Designing a minibinder against SdhE

A methionine sits between a lysine and several arginines on one helix of SdhE, an FAD assembly factor from Rhodobacterales, offering a greasy spot on a largely positive surface. All structures and binding effects described here are computed predictions, not laboratory measurements.

Target sequence: MSGIPYDQLKETPGAHAGETPEHRVKRLAMRSMRRGIKEMDIILTRYADDHLEDMSADELDLYEALLGENDQDLYQWVSGQQDAPEALSELISRIANHMQSR

Starting binder, 79 residues: SKRELRRRLMAIVREFARDEELTQEQAYDRYDEVLDEFLKLVENERQFQDIKDVLKEVKEEVYRIEARKQRRRRRRAAQ

Folding the sequences together gives this model.
Amino acid sequence: MSGIPYDQLKETPGAHAGETPEHRVKRLAMRSMRRGIKEMDIILTRYADDHLEDMSADELDLYEALLGENDQDLYQWVSGQQDAPEALSELISRIANHMQSR
Amino acid sequence: SKRELRRRLMAIVREFARDEELTQEQAYDRYDEVLDEFLKLVENERQFQDIKDVLKEVKEEVYRIEARKQRRRRRRAAQ
């Protein structure tokens, strides 16, 4: 069996070699803050501020994959205008609930 | 330093402003490289907050530039 079939995996050799969990959390926080549209900047900054430090390694992998998505698509999913991909559906629901709960 | 980070990020922003073909995504790829470099130098929360403060300042300029580029594209399309 040749290996993991998905390109966006956290364990790509050399991509973030030597990164500590603390550094990873800070890097993803910065990625949350620089979005292609202001609405997503606000939504993801707030979510990351409240949840990022509490995520397990598996949750961080999924969040990092979400951060790689197009911001127009992310907004449509979070706002309920379009269904999220199955792999991201639960995480998108958590972000949408957080946005509405203040 | 905070001054050096701002200088390097603003150089990217000025290039983004001048080059109509340079996309926001391409500018952010270069931006991320600089941010990652400075993040490796962070020793405490104050230094991390300084990075966040510069990012907030600079990204507002990126948003303004992108809006201007989009308005120019719409005008050309309407002709």

That methionine is the target's Met30. Its helix also presents His23, Lys26, Arg27, Arg31 and Met33, and leads into a loop from Arg34 to Ile37, followed by Lys38 and Asp41. The binder covers this site with its second and third helices. Every substitution is in the binder, and each variant is built from and compared with the current lead, initially the starting design.

(1) Leucine 35 to glutamate and leucine 39 to isoleucine, both in helix 2, lower predicted affinity. Glu35 still lies against the target's Met30 and adds salt bridges to its Arg31 and Arg34. Ile39, however, keeps only target Arg27 and Met30, giving up His23 and Lys26. The added charge pairs apparently do not make up for the altered packing.

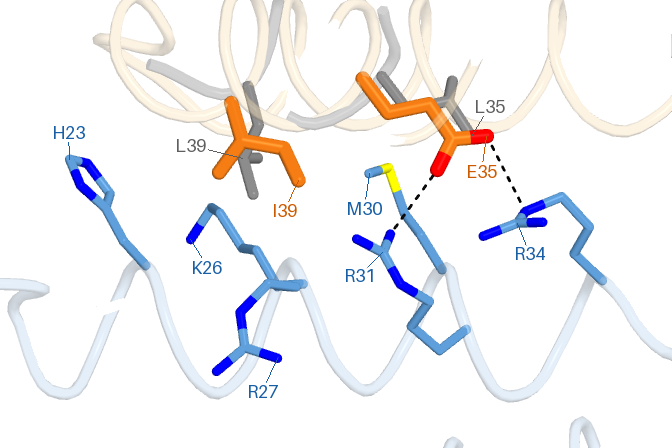
Leucine 39 to isoleucine and leucine 35 to glutamate near target Lys26, Met30, Arg31 and Arg34, with old side chains gray, new ones orange and target residues blue. In every panel, a dashed line is a polar contact in that particular model; a bond that most other predictions lack is treated as absent in the text.

(2) Aspartate 32 to glutamate, aspartate 36 to tyrosine and phenylalanine 48 to glutamate bring a large predicted loss. In the lead, both aspartates pair with the target's Arg31, Asp32 also pairs with its Arg34, and Phe48 in helix 3 covers its Lys26 and Met30. The variant has no reliable bound arrangement, perhaps because charge pairing and hydrophobic cover are disturbed together.

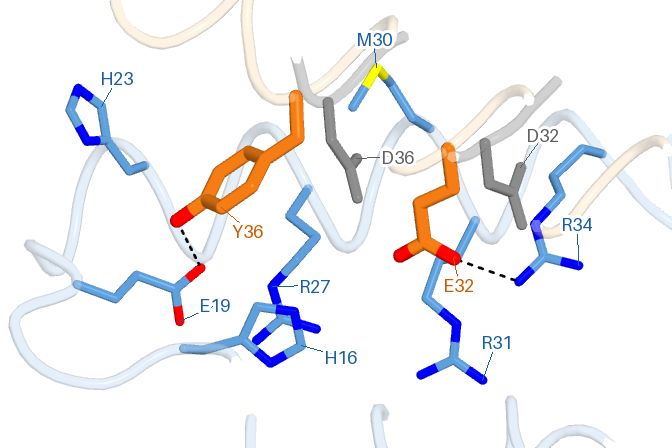
Aspartate 32 to glutamate and aspartate 36 to tyrosine near target Arg27, Arg31 and Arg34.

(3) With aspartate 32 to leucine and glutamate 60 to aspartate, the design scores far below the lead. Leucine cannot reproduce the salt bridges to target Arg31 and Arg34, and a shorter acid at 60 may struggle to reach target Lys38. Both explanations are inferences, since the binder's placement becomes uncertain.

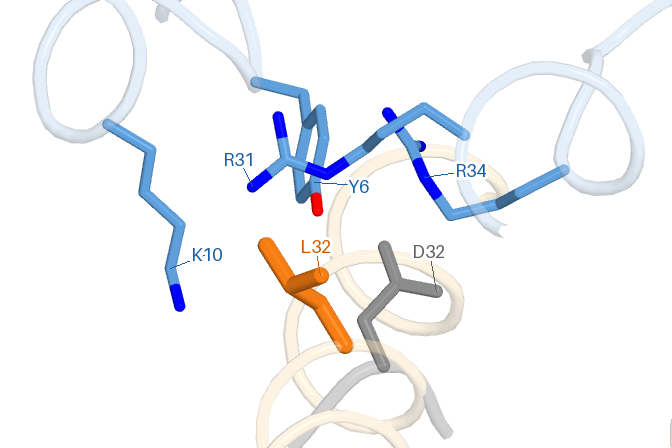
Aspartate 32 to leucine near target Arg31 and Arg34.

(4) Aspartate 36 to proline and leucine 55 to tyrosine give lower predicted affinity. Tyr55, in helix 3, extends the leucine's contact with target Met33 to Met30 and Arg34. Pro36 makes no lasting contact, though, and neither it nor the binder's Asp32 now pairs with target Arg31. Losing both bridges, with a proline that may distort helix 2, plausibly outweighs the wider packing.

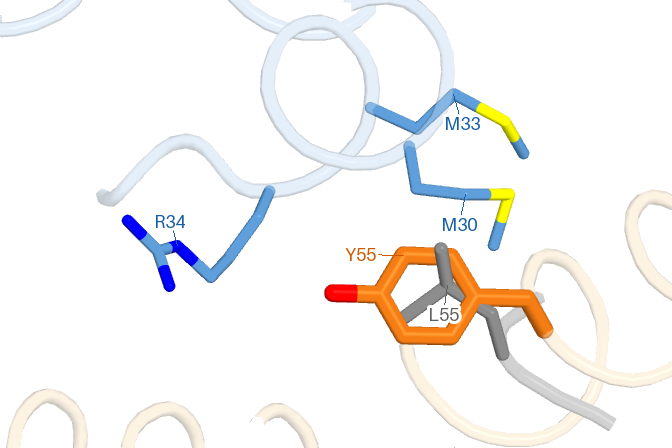
Leucine 55 to tyrosine beside target Met30, Met33 and Arg34.

(5) Leucine 39 to threonine, paired with phenylalanine 48 to glutamate, scores below the lead. Both positions lose the target's Met30, although the binder's Ile51 and Lys52 now touch it. Glu48 rests against target Lys26 without forming a salt bridge, and the binder's Glu45 loses its bridge to that lysine. Polar side chains seem a poor exchange for this hydrophobic pair.

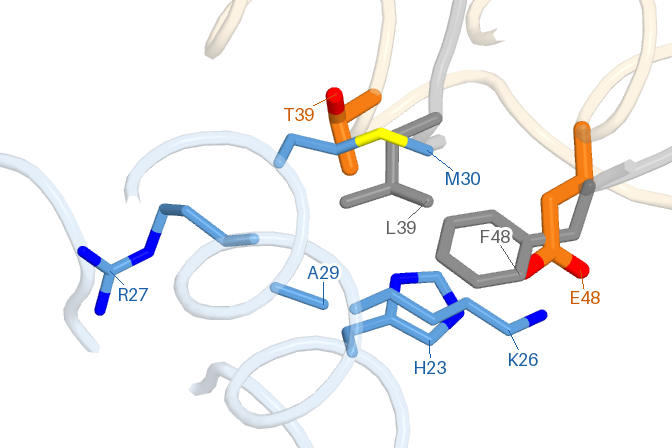
Leucine 39 to threonine and phenylalanine 48 to glutamate near target Lys26, Arg27 and Met30.

(6) Phenylalanine 48 to isoleucine and glutamate 60 to leucine produce a large predicted loss, and no dependable model of the complex emerges. Isoleucine is hydrophobic but lacks the broad ring that lies over target Lys26 and Met30. Leucine removes the charge that pairs with target Lys38. Either could be responsible.

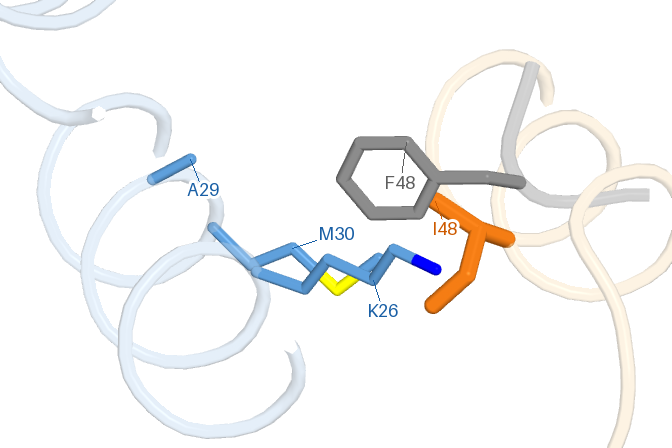
Phenylalanine 48 to isoleucine beside target Lys26, Ala29 and Met30.

(7) After glutamine 24 to isoleucine, aspartate 36 to asparagine and tyrosine 63 to serine, predicted affinity is far lower. In the lead, Gln24 touches target Gly36, while Tyr63 in helix 3 packs against target Lys38 and Asp41 and hydrogen-bonds to Asp41 and the Arg35 backbone. Serine is probably too short to do this, and asparagine cannot form a salt bridge with target Arg31. The new contacts cannot be modelled with confidence.

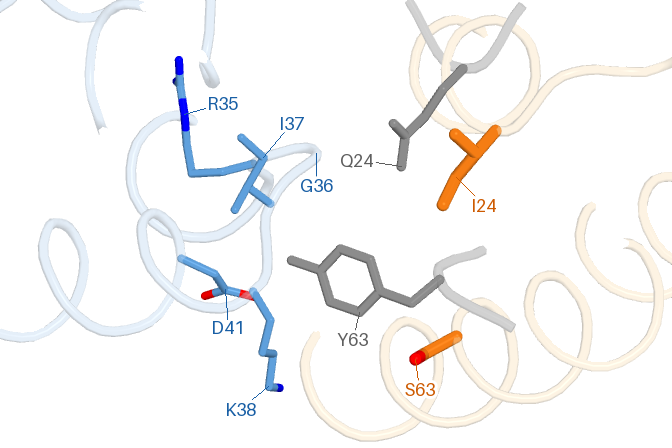
Tyrosine 63 to serine and glutamine 24 to isoleucine near target Arg35, Gly36, Lys38 and Asp41.

(8) Leucine 35 to asparagine and tyrosine 63 to phenylalanine raise predicted affinity. Asn35 keeps the contact with target Met30. Phe63 gives up the tyrosine's hydrogen bonds but packs against target Arg35 and Ile37 as well as Lys38 and Asp41. This suggests that the ring matters more than its hydroxyl, though the asparagine may contribute too. Both substitutions enter the current lead.

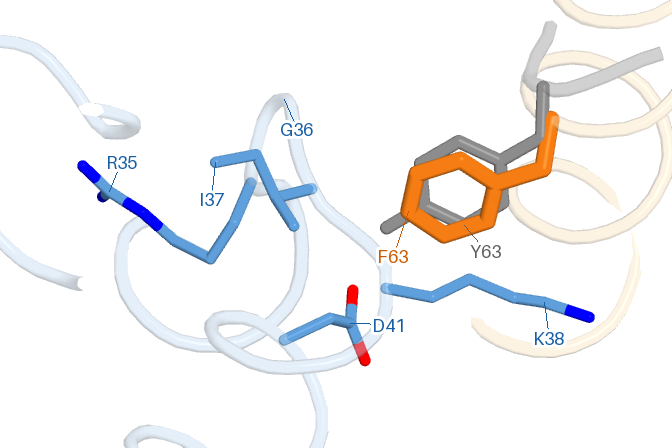
Tyrosine 63 to phenylalanine against target Arg35, Ile37, Lys38 and Asp41.

(9) Tyrosine 31 to glutamate and leucine 39 to lysine score far below the new lead. Tyr31, in helix 2, had rested on the target's Arg34, and Leu39 on its His23, Lys26, Arg27 and Met30. Lysine would bring a positive charge into an already positive patch. Repulsion is a reasonable guess, but the prediction settles on no trustworthy binding position.

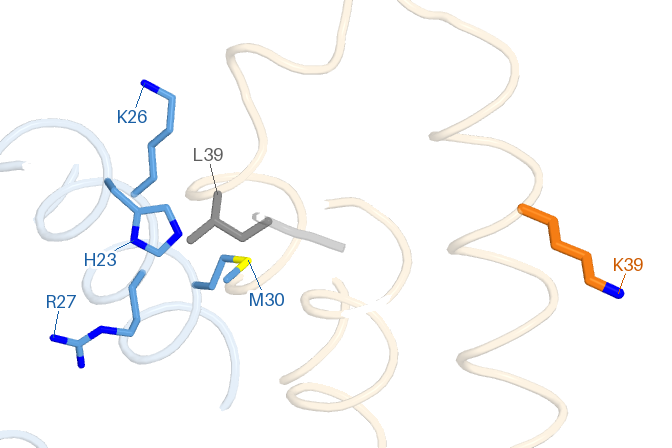
Leucine 39 to lysine, laid onto the earlier design's pose, near target His23, Lys26, Arg27 and Met30.

(10) Leucine 39 to asparagine with leucine 55 to tryptophan is a predicted loss. Trp55 keeps target Met30 and adds packing and a backbone hydrogen bond at Met33. Asn39 only grazes target His23, Lys26 and Arg27, and the binder's Glu45 ends up near the like-charged target Glu53. As in variant 4, a bulkier residue at 55 gains contacts in a design that fares worse overall.

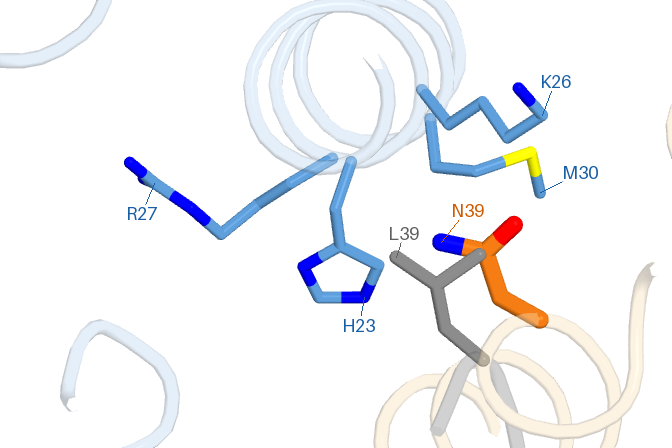
Leucine 39 to asparagine near target His23, Lys26, Arg27 and Met30.

(11) Tyrosine 31 to isoleucine, leucine 39 to valine and valine 42 to leucine yield a predicted gain. Ile31 lets go of target Arg34, and Val39 retains only target His23. Leu42, in the loop between helices 2 and 3, reaches target Lys26, which the valine did not. The binder's Ile51 and Leu55 also pick up target Met30 and Met33, respectively. Redistributed packing may explain the gain, and all three substitutions are carried forward.

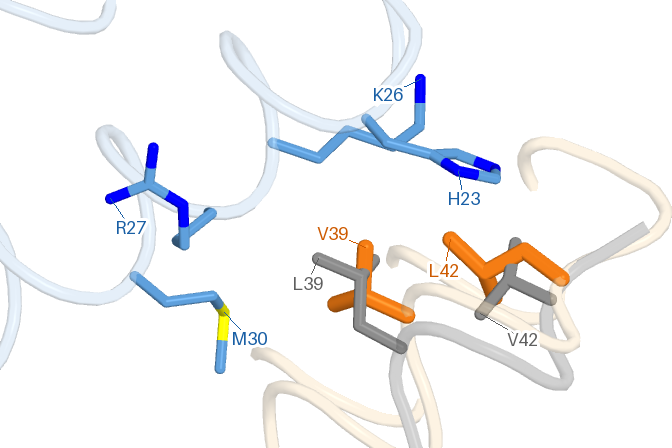
Leucine 39 to valine and valine 42 to leucine near target His23 and Lys26.

(12) Lysine 59 to phenylalanine and phenylalanine 63 to methionine leave predicted affinity far lower. The lead's Lys59, in helix 3, forms a salt bridge with target Asp41 and a hydrogen bond to the target's Met33 backbone. Phenylalanine's side chain can make neither, and methionine at 63 replaces a flat ring with a flexible chain. No convincing complex results.

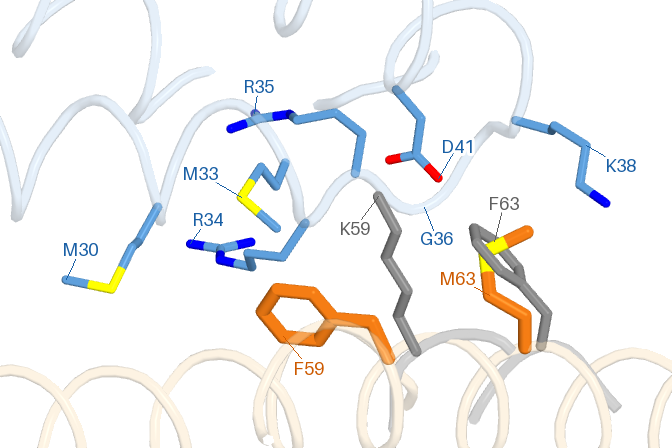
Phenylalanine 63 to methionine and lysine 59 to phenylalanine near target Met33, Gly36, Lys38 and Asp41.

(13) Glutamine 24 to threonine and phenylalanine 63 to leucine cause a large predicted loss. Gln24 only brushed target Gly36, whereas Phe63 lay against target Gly36, Ile37, Lys38 and Asp41. Neither replacement holds a consistent contact. The ring had more to lose, so its removal is the likelier cause.

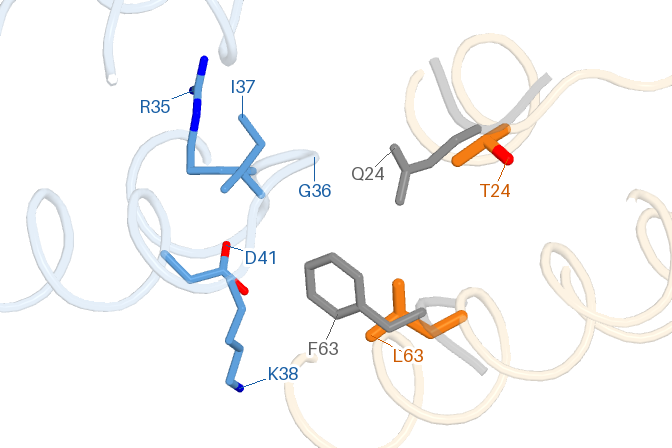
Phenylalanine 63 to leucine and glutamine 24 to threonine near target Gly36, Ile37, Lys38 and Asp41.

(14) Leucine 55 to alanine together with lysine 59 to leucine scores far below the lead. Alanine would probably leave a gap where Leu55 meets target Met30, Met33 and Arg34, and leucine at 59 offers target Asp41 no opposite charge. As with the other substitution at 59, where the binder sits becomes unclear.

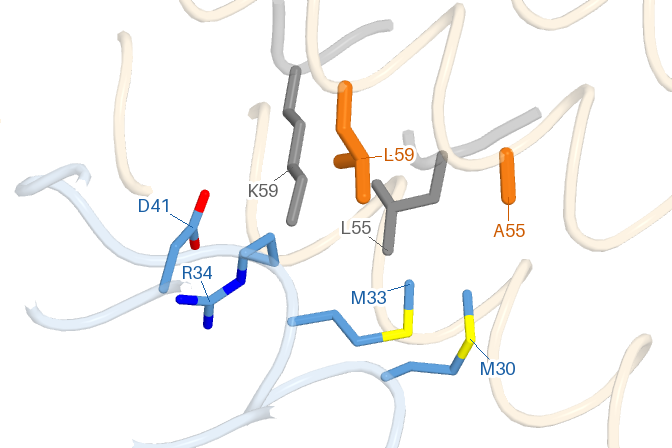
Lysine 59 to leucine and leucine 55 to alanine, laid onto the earlier design's pose, near target Met30, Met33, Arg34 and Asp41.

(15) With lysine 40 to proline and isoleucine 51 to methionine, predicted affinity is higher. Position 40, late in helix 2, skims target His23 before and after, and position 51, in helix 3, stays against target Met30. The contacts therefore do not explain the gain. A flexible methionine might fit better, or removing a positive charge might suit this basic surface. Both substitutions join the lead.

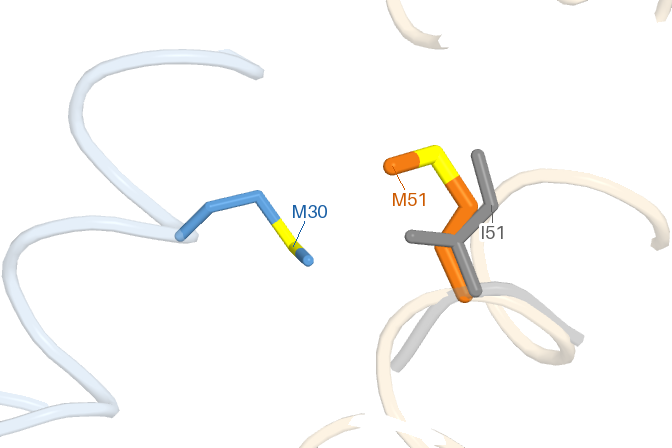
Isoleucine 51 to methionine against target Met30.

(16) Glutamine 24 to histidine and aspartate 36 to threonine score below the lead. Thr36 still touches target Arg27 but loses the salt bridge to Arg31. His24 has only a faint contact with target Gly36, and the binder's Phe63 slips away from target Gly36 and Ile37. Both the lost bridge and the looser hold on the loop may count.

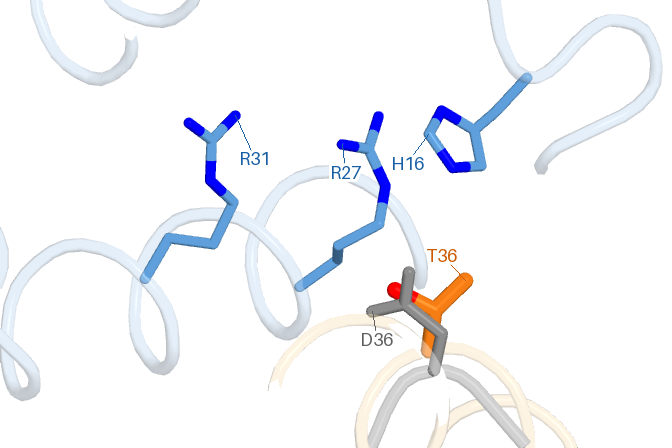
Aspartate 36 to threonine near target His16, Arg27 and Arg31.

(17) Leucine 42 to glutamate and phenylalanine 63 to leucine lower predicted affinity. Despite its complementary charge, Glu42 hardly meets target Lys26, and the binder's Glu45 loses its salt bridge there. Leu63 again fails to keep the ring's contacts with target Gly36, Ile37 and Lys38, suggesting that hydrophobicity alone is not enough.

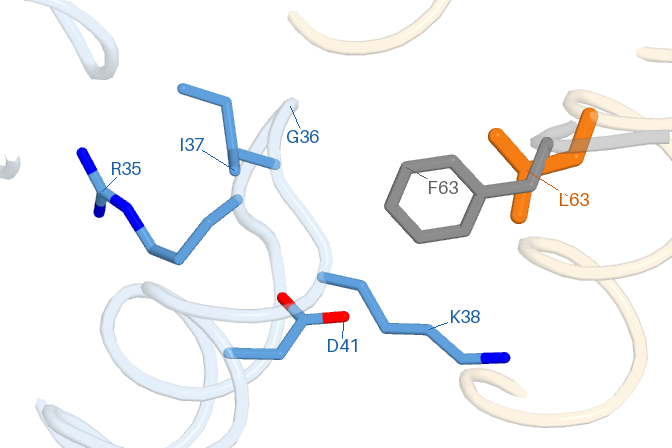
Phenylalanine 63 to leucine near target Gly36, Ile37 and Lys38.

The best design is variant 15, which includes the substitutions from variants 8 and 11. It scores far above the starting binder, and its interface is predicted with confidence.

Final binder: SKRELRRRLMAIVREFARDEELTQEQAYDRIDEVNDEFVPLLENERQFQDMKDVLKEVKEEVFRIEARKQRRRRRRAAQ

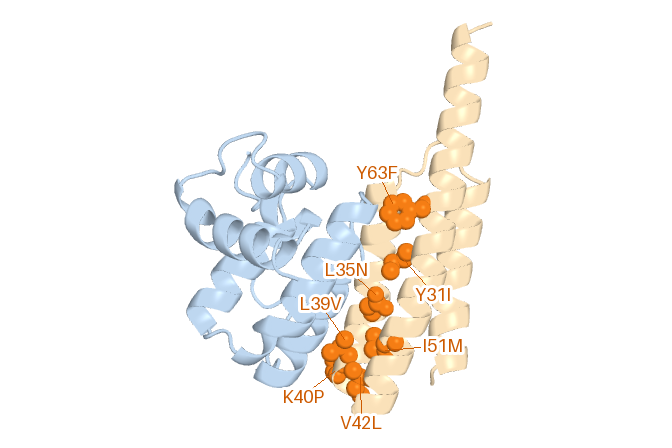
The final complex, with the target pale blue, the binder pale orange and side chains that differ from the start as orange spheres.

Every variant combines substitutions, so the preferences at individual positions are inferences. The predictions favor a hydrophobic center: the binder's Phe48, Met51 and Leu55 around target Met30, with Leu55 also covering Met33 and Leu42 lying along target Lys26. At binder position 63 they favor an aromatic ring, best seen with phenylalanine, against the target's Gly36 to Lys38. Binder positions 35 and 39 accept asparagine and valine in the combinations tried.

Around this center, the predictions favor keeping matched charges: the binder's Asp32 with target Arg31 and Arg34, Asp36 with Arg31, Glu45 with Lys26, Lys59 with Asp41, and Glu60 with Lys38. They argue against removing those charges, replacing the rings at binder positions 48 and 63 with nonaromatic side chains, or putting polar residues at 39. Nor do they favor swapping a packing side chain for glutamate merely because a target lysine or arginine is nearby.